# Antibody mutations against a GatB/YqeY domain

The target is a GatB/YqeY domain-containing protein from Lactobacillales. Its site is largely helical and rich in lysine and arginine, with exposed methionines among them.

Target sequence: MALLDQLNTDMKVAMKAKDKFKLSVIRMLKAAVQNAEINKGSALSEDEEIELLARELKQRKESEAEFRQADGNAIQTVAKKYLG

Starting antibody Fv: VH: QVQLQQSDAELVKPGASVKISCKASGYTFTRFPMHWAKQKPEQGLEWIGYIDPAIGSAKYNEKFKGKATLTADKSSSTAYMQLNSLTSEDSAVYFCKREAEDHWGQGTTLTVSS VL: DIQMTQSPASLSVSVGETVTITCRASENIGDELAWYQQKQGKSPQLLVYAGDVLEDGVPSRFSGSGSGTQYSLKINSLQSEDFGSYYCQHGYKPPDTFGGGTRLEIK

The predicted pose of the binder on its target:
């Protein structure tokens, strides 16, 4: 199943849970995948999806001063789910 | 308490530039992209774009590329929109809003008058 | 770009009536649809997100429904403070276009 399909499914779960931060993270990841597919002109391979996701989540972790590793930050939780 | 406080109304001449600010408080600024919208009197809302303050990247409605430049300052939790080469068609109320749809700034009225 | 067709453009109704406003998207937007209320001279305020999730603090007489390309906002037992303008907006992919709006007026 393509990463975009999984992100769409997880977005619906986050919507129903009223988890606005997790929803925002999933939206940003969806946007990154969609933009990469437009630039490539075709769907990403599984390896390309994993690399893109890892880059996006790492950038956000590194740039965010308030990131808290121990509390299961939504960014870290999403990274675990998709990276494996 | 989430709050988005925009800068004051502006009256400017055609051809000038203006920079509208949106200061965020009550949440972690880098966790949510900031969107901008335009509303002319008795007209609807137009989406301008967003800035992702975590990485400094912006996405624009093609209609506003070259007109608007979106930036963010993490240290002051403030998003900015600069509007260039102003004409009377740019006279409008401009809003910032947080990605989760749930918070809007109070609006900044821009009047471009010769 | 995804086009959002909102109807009706205006509506005159009496307090106590039930109102339905619709938005149709030109393609599937995956339930990423928000409804806003805007009073004259004020910022829009979120009523519903994700198509059918009521924002905290919004009266239960408001409800959203729909999926795919067709969405509705329903206002039961309309109150005097509900008059104003209503907008939908999708968040599926940029540009995040708004519907054209619905002006709700007292009959």

All structures and effects come from computer modelling, not from measurement. Numbering is sequential along each chain. Each step is compared with the reference, the best design so far, which is initially the starting Fv.

## Heavy E101Y

Heavy E101, in CDR-H3, forms a salt bridge with target R27. With tyrosine there, predicted affinity is about the same, and the reference stands. The tyrosine hydrogen-bonds to R27, which also gains a salt bridge from light D96 and a backbone hydrogen bond from light G91. These may offset the lost charge pair.

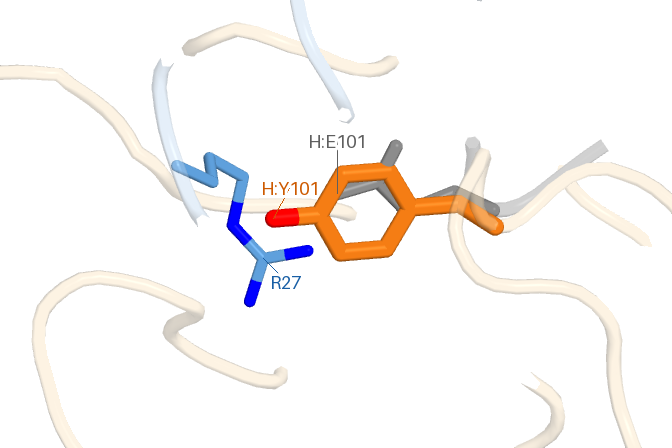
Heavy E101Y and target R27, with the old side chain gray, the new one orange and target residues blue. In every panel, a dashed line is a polar contact in that particular model; the text counts only contacts that most of the models share.

## Light Y92F

Light Y92, in CDR-L3, grazes target K30 and Q34. Removing its hydroxyl leaves predicted binding essentially unchanged. Phenylalanine only brushes these residues and target N8, suggesting that the hydroxyl contributes little in this design.

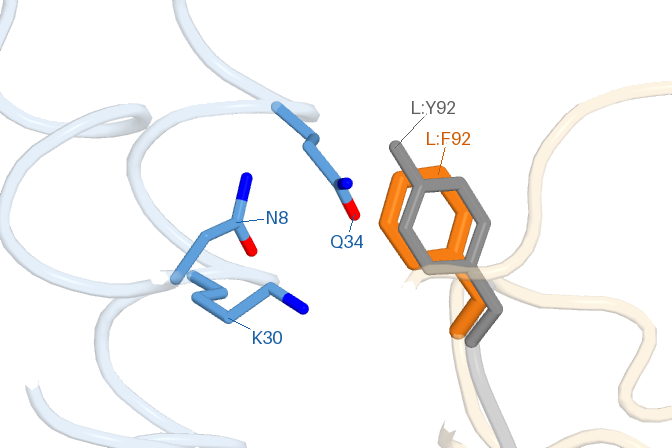
Light Y92F with target N8, K30 and Q34.

## Heavy T30H

Heavy T30, in CDR-H1, lies at the margin of target E64 and E66. Histidine is expected neither to help nor to hurt. It hydrogen-bonds to E64 and rests against target F67, but these contacts bring no evident benefit.

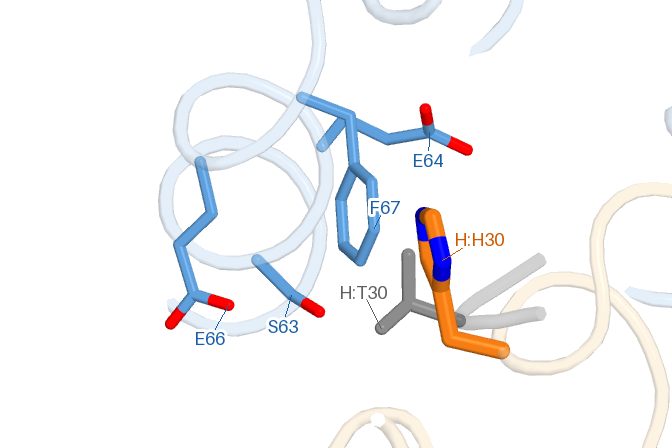
Heavy T30H with target S63, E64, E66 and F67.

## Light E32P

Light E32, in CDR-L1, lies against target M11 and M15 and pairs with target R27 and K30. Proline is predicted to weaken binding and is not kept. Of those contacts, only M11 remains. Losing both salt bridges probably outweighs a new one between light D31 and target K12, and proline may also strain the loop.

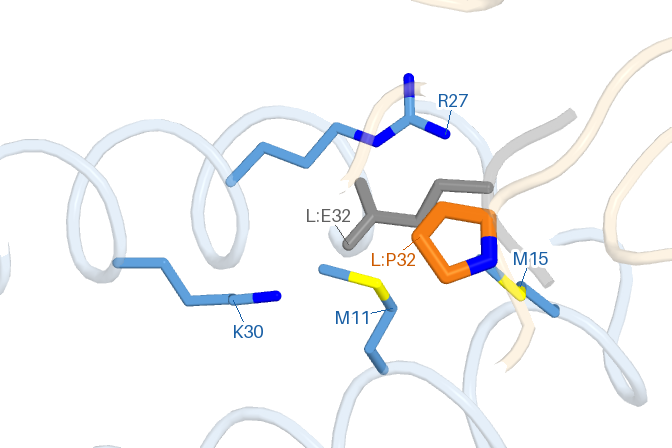
Light E32P with target M11, M15, R27 and K30.

## Light V53S

Light V53, in CDR-L2, sits against target K18. Predicted affinity holds steady with serine. The smaller residue scarcely reaches target M15 and K18, but light Y49 now contacts K18 and may compensate.

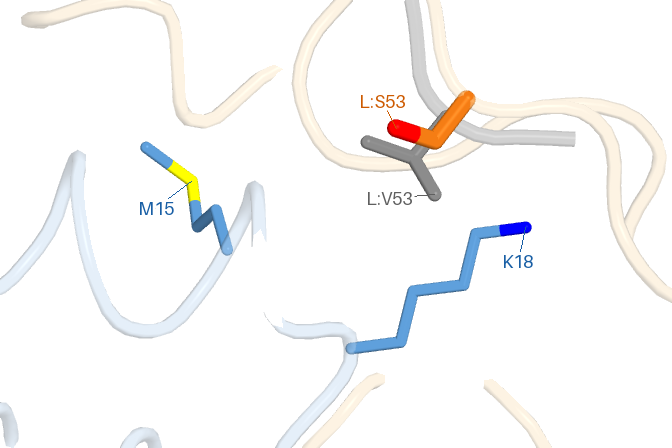
Light V53S with target M15 and K18.

## Light D31R

Light D31, in CDR-L1, makes only faint contact with target K12 and M15. When arginine replaces it, predicted affinity falls, so aspartate stays. The new positive charge lies near target K16, making repulsion the likely cause.

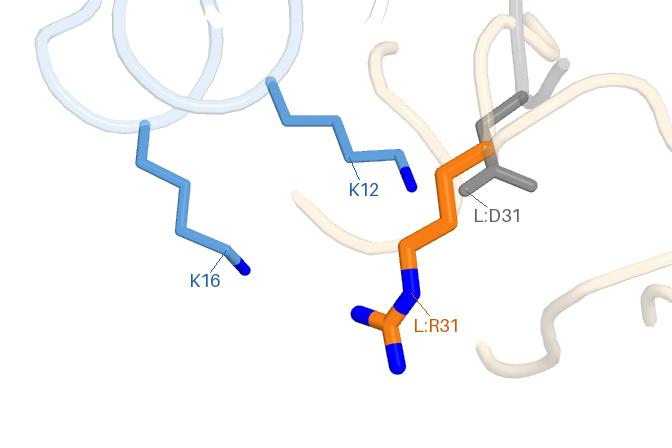
Light D31R with target K12 and K16.

## Heavy I55Q

Heavy I55, in CDR-H2, packs against target Q59 and R60. Glutamine makes no clear difference to predicted affinity. It hydrogen-bonds to target E56 and Q59 but leaves R60. Elsewhere, heavy Y50 meets target M28 and heavy K59 loses its bond to target N35. Gains and losses appear to balance.

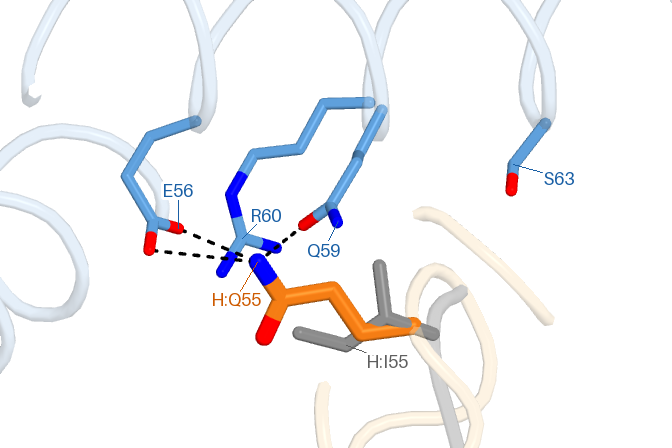
Heavy I55Q with target E56, Q59, R60 and S63.

## Light G91R

Light G91, in CDR-L3, is barely within reach of target R27. With arginine, predicted binding stays level, and the reference is retained. The two arginines lie against each other, so added contact may cancel their repulsion.

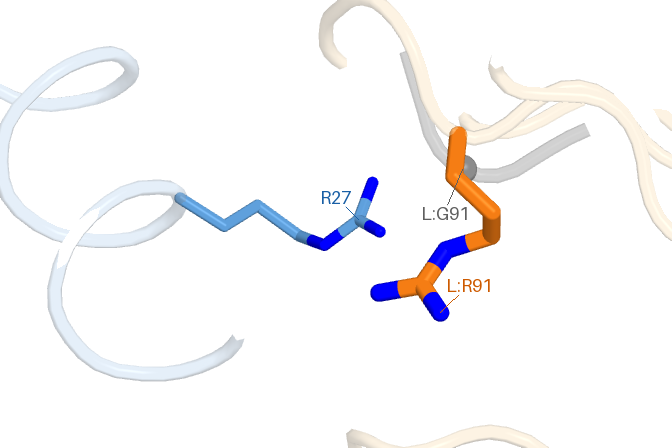
Light G91R with target R27.

## Light Y49V

Light Y49, a framework residue, rests on target K20. Valine has little effect on predicted affinity. It gives up K20 and only skims target M15. New contacts may make up the difference: light V53 reaches target K16, and the light L54 backbone bonds to target K18.

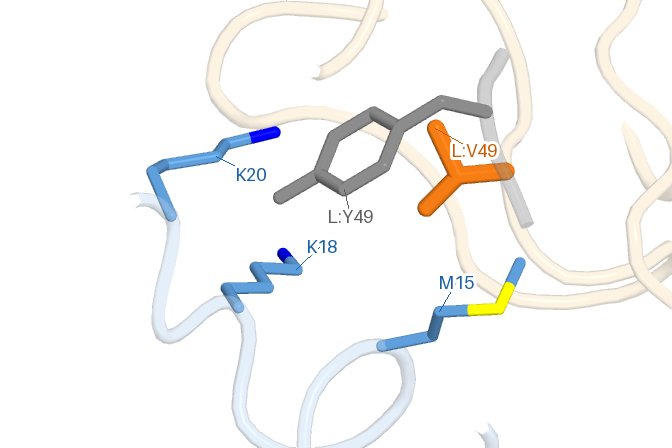
Light Y49V with target M15, K18 and K20.

## Heavy D102Q

Heavy D102, in CDR-H3, packs and forms a salt bridge with target K20. Predicted affinity is similar with glutamine. The amide keeps the packing and hydrogen-bonds to K20, although heavy F32 loses touch with that lysine. A neutral polar partner seems sufficient here.

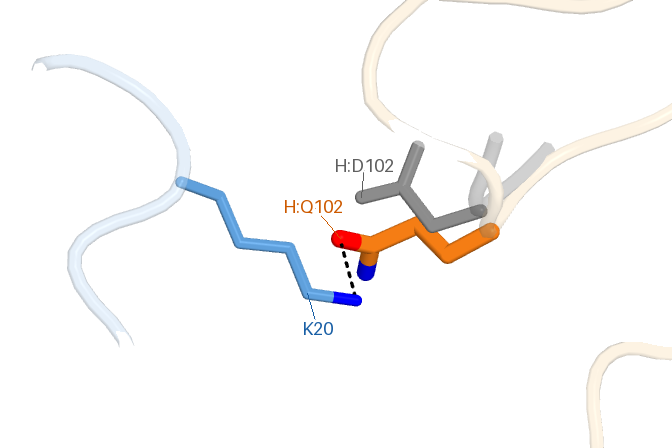
Heavy D102Q with target K20.

## Light G30N

Light G30, in CDR-L1, has only marginal contact with target K12 and M15. Asparagine is predicted to strengthen binding, and this design becomes the reference. The new side chain packs against target N8 and K12, hydrogen-bonding to K12 and to the N8 backbone. An amide can both donate and accept hydrogen bonds, which probably suits this polar stretch of helix.

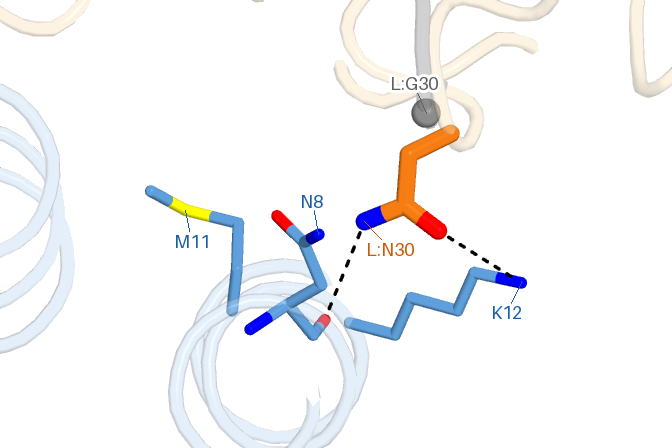
Light G30N with target N8, M11 and K12.

## Light D96Y

Light D96, in CDR-L3, has no persistent contact with the target. With tyrosine, predicted affinity rises, and the mutation joins light G30N in the reference. The ring lies against target R27, and aromatic rings are generally good partners for arginine.

Nearby, light Y92 gains contacts with target N8 and K30, and light K93 with target Q34. Heavy T30, R31 and K59 lose contacts with target F67, S24 and N35, respectively. The benefit may therefore reflect a closer fit of CDR-L3 as well as the ring itself.

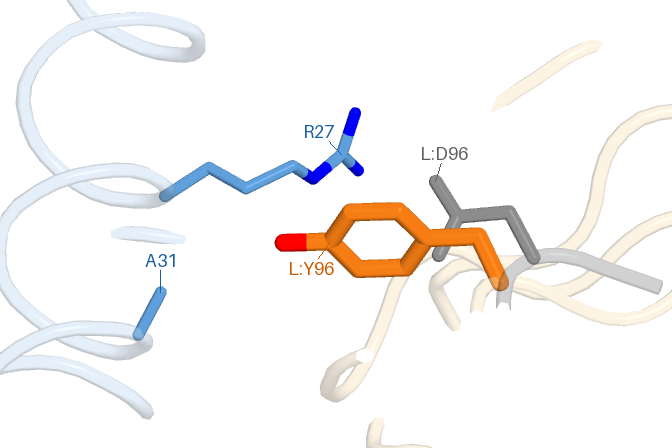
Light D96Y with target R27 and A31.

## Light G91R with N30 and Y96 present

In the current reference, the light G91 backbone hydrogen-bonds to target R27. Arginine is now expected to hurt, and glycine is retained. The arginine again presses a like charge against R27, and the backbone bond disappears. Despite some gains elsewhere, light E32 loses its salt bridge to R27, and light Y92 and K93 lose their new contacts with target N8 and Q34. A substitution tolerated earlier may be costly once CDR-L3 has more contacts to disturb.

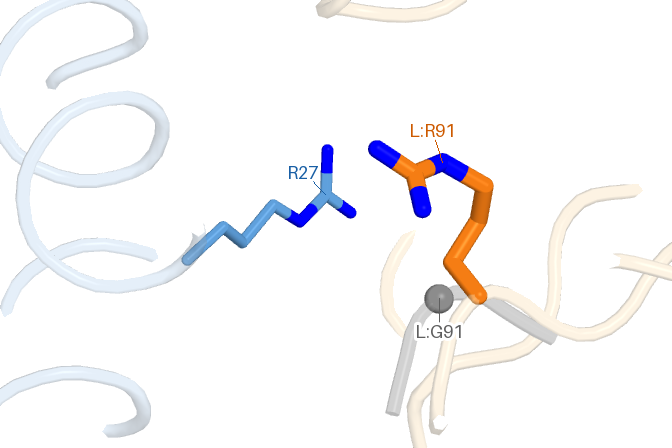
Light G91R with target R27.

## Heavy E99D

Heavy E99, in CDR-H3, touches target S24 and forms a salt bridge with target R27. Predicted affinity is higher with aspartate, which is carried forward. It keeps both contacts and adds a hydrogen bond to S24, so the shorter side chain appears to place its carboxylate better. The gain comes even though light E32 loses its pairing with R27 and light Y92 its backbone bond to target K30.

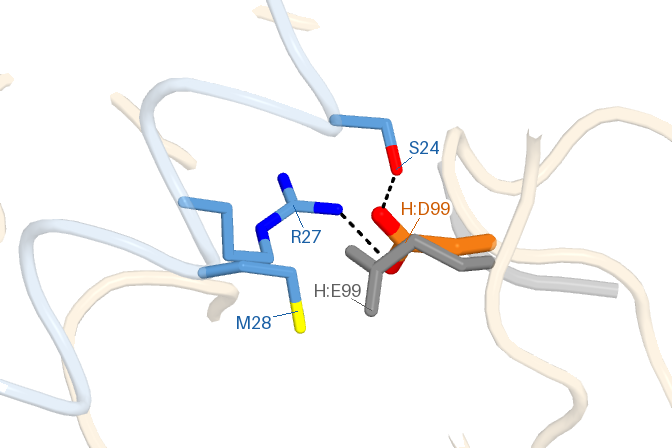
Heavy E99D with target S24, R27 and M28.

## Heavy D52Q

Heavy D52, in CDR-H2, pairs with target R60. Glutamine leaves predicted affinity much as it was, and the reference stands. A hydrogen bond to R60 and packing against target M28 seem to stand in for the salt bridge.

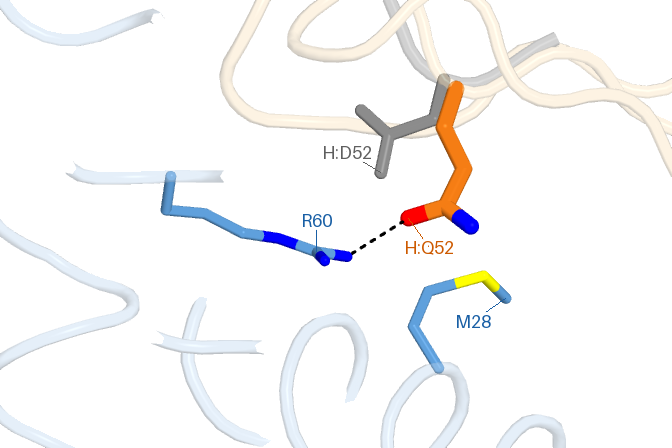
Heavy D52Q with target M28 and R60.

## The final design

The best design carries light G30N, light D96Y and heavy E99D. Its predicted affinity is far higher than that of the starting Fv, and its interface is modelled with confidence.

Final sequence: VH: QVQLQQSDAELVKPGASVKISCKASGYTFTRFPMHWAKQKPEQGLEWIGYIDPAIGSAKYNEKFKGKATLTADKSSSTAYMQLNSLTSEDSAVYFCKRDAEDHWGQGTTLTVSS VL: DIQMTQSPASLSVSVGETVTITCRASENINDELAWYQQKQGKSPQLLVYAGDVLEDGVPSRFSGSGSGTQYSLKINSLQSEDFGSYYCQHGYKPPYTFGGGTRLEIK

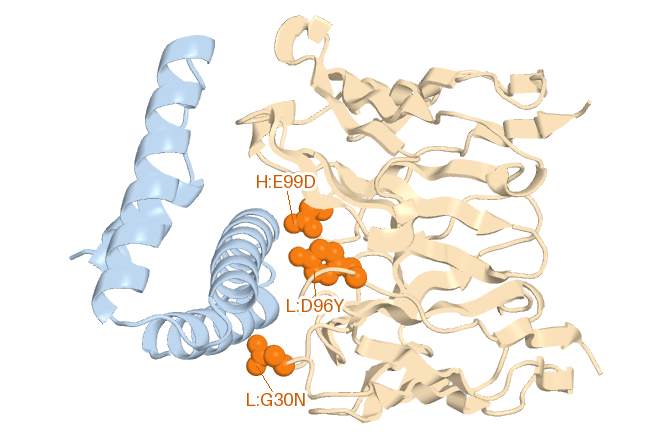
The final complex, with the target pale blue, the binder pale orange and side chains that differ from the start as orange spheres.

## What the target asks of a binder

The predictions favor surrounding target R27 with complementary groups: a short acid at heavy 99 that also reaches target S24, an aromatic ring at light 96, and glycine at light 91. They also favor an amide at light 30 for target N8 and K12, and glutamate at light 32 for target M11, M15 and K30.

Light D52, E55 and D56 pair with target K16, K20 and K18, respectively, while heavy F32 and P33 cover target F21 and M28. These contacts persist from the start, but their importance is untested. Heavy 52, 101 and 102 each tolerate a neutral hydrogen-bonding residue in place of an acid, and heavy 55 accepts either isoleucine or glutamine.

The predictions argue against proline at light 32 and against arginine facing the target's positive charges, at light 31 and, once CDR-L3 is closely engaged, at light 91.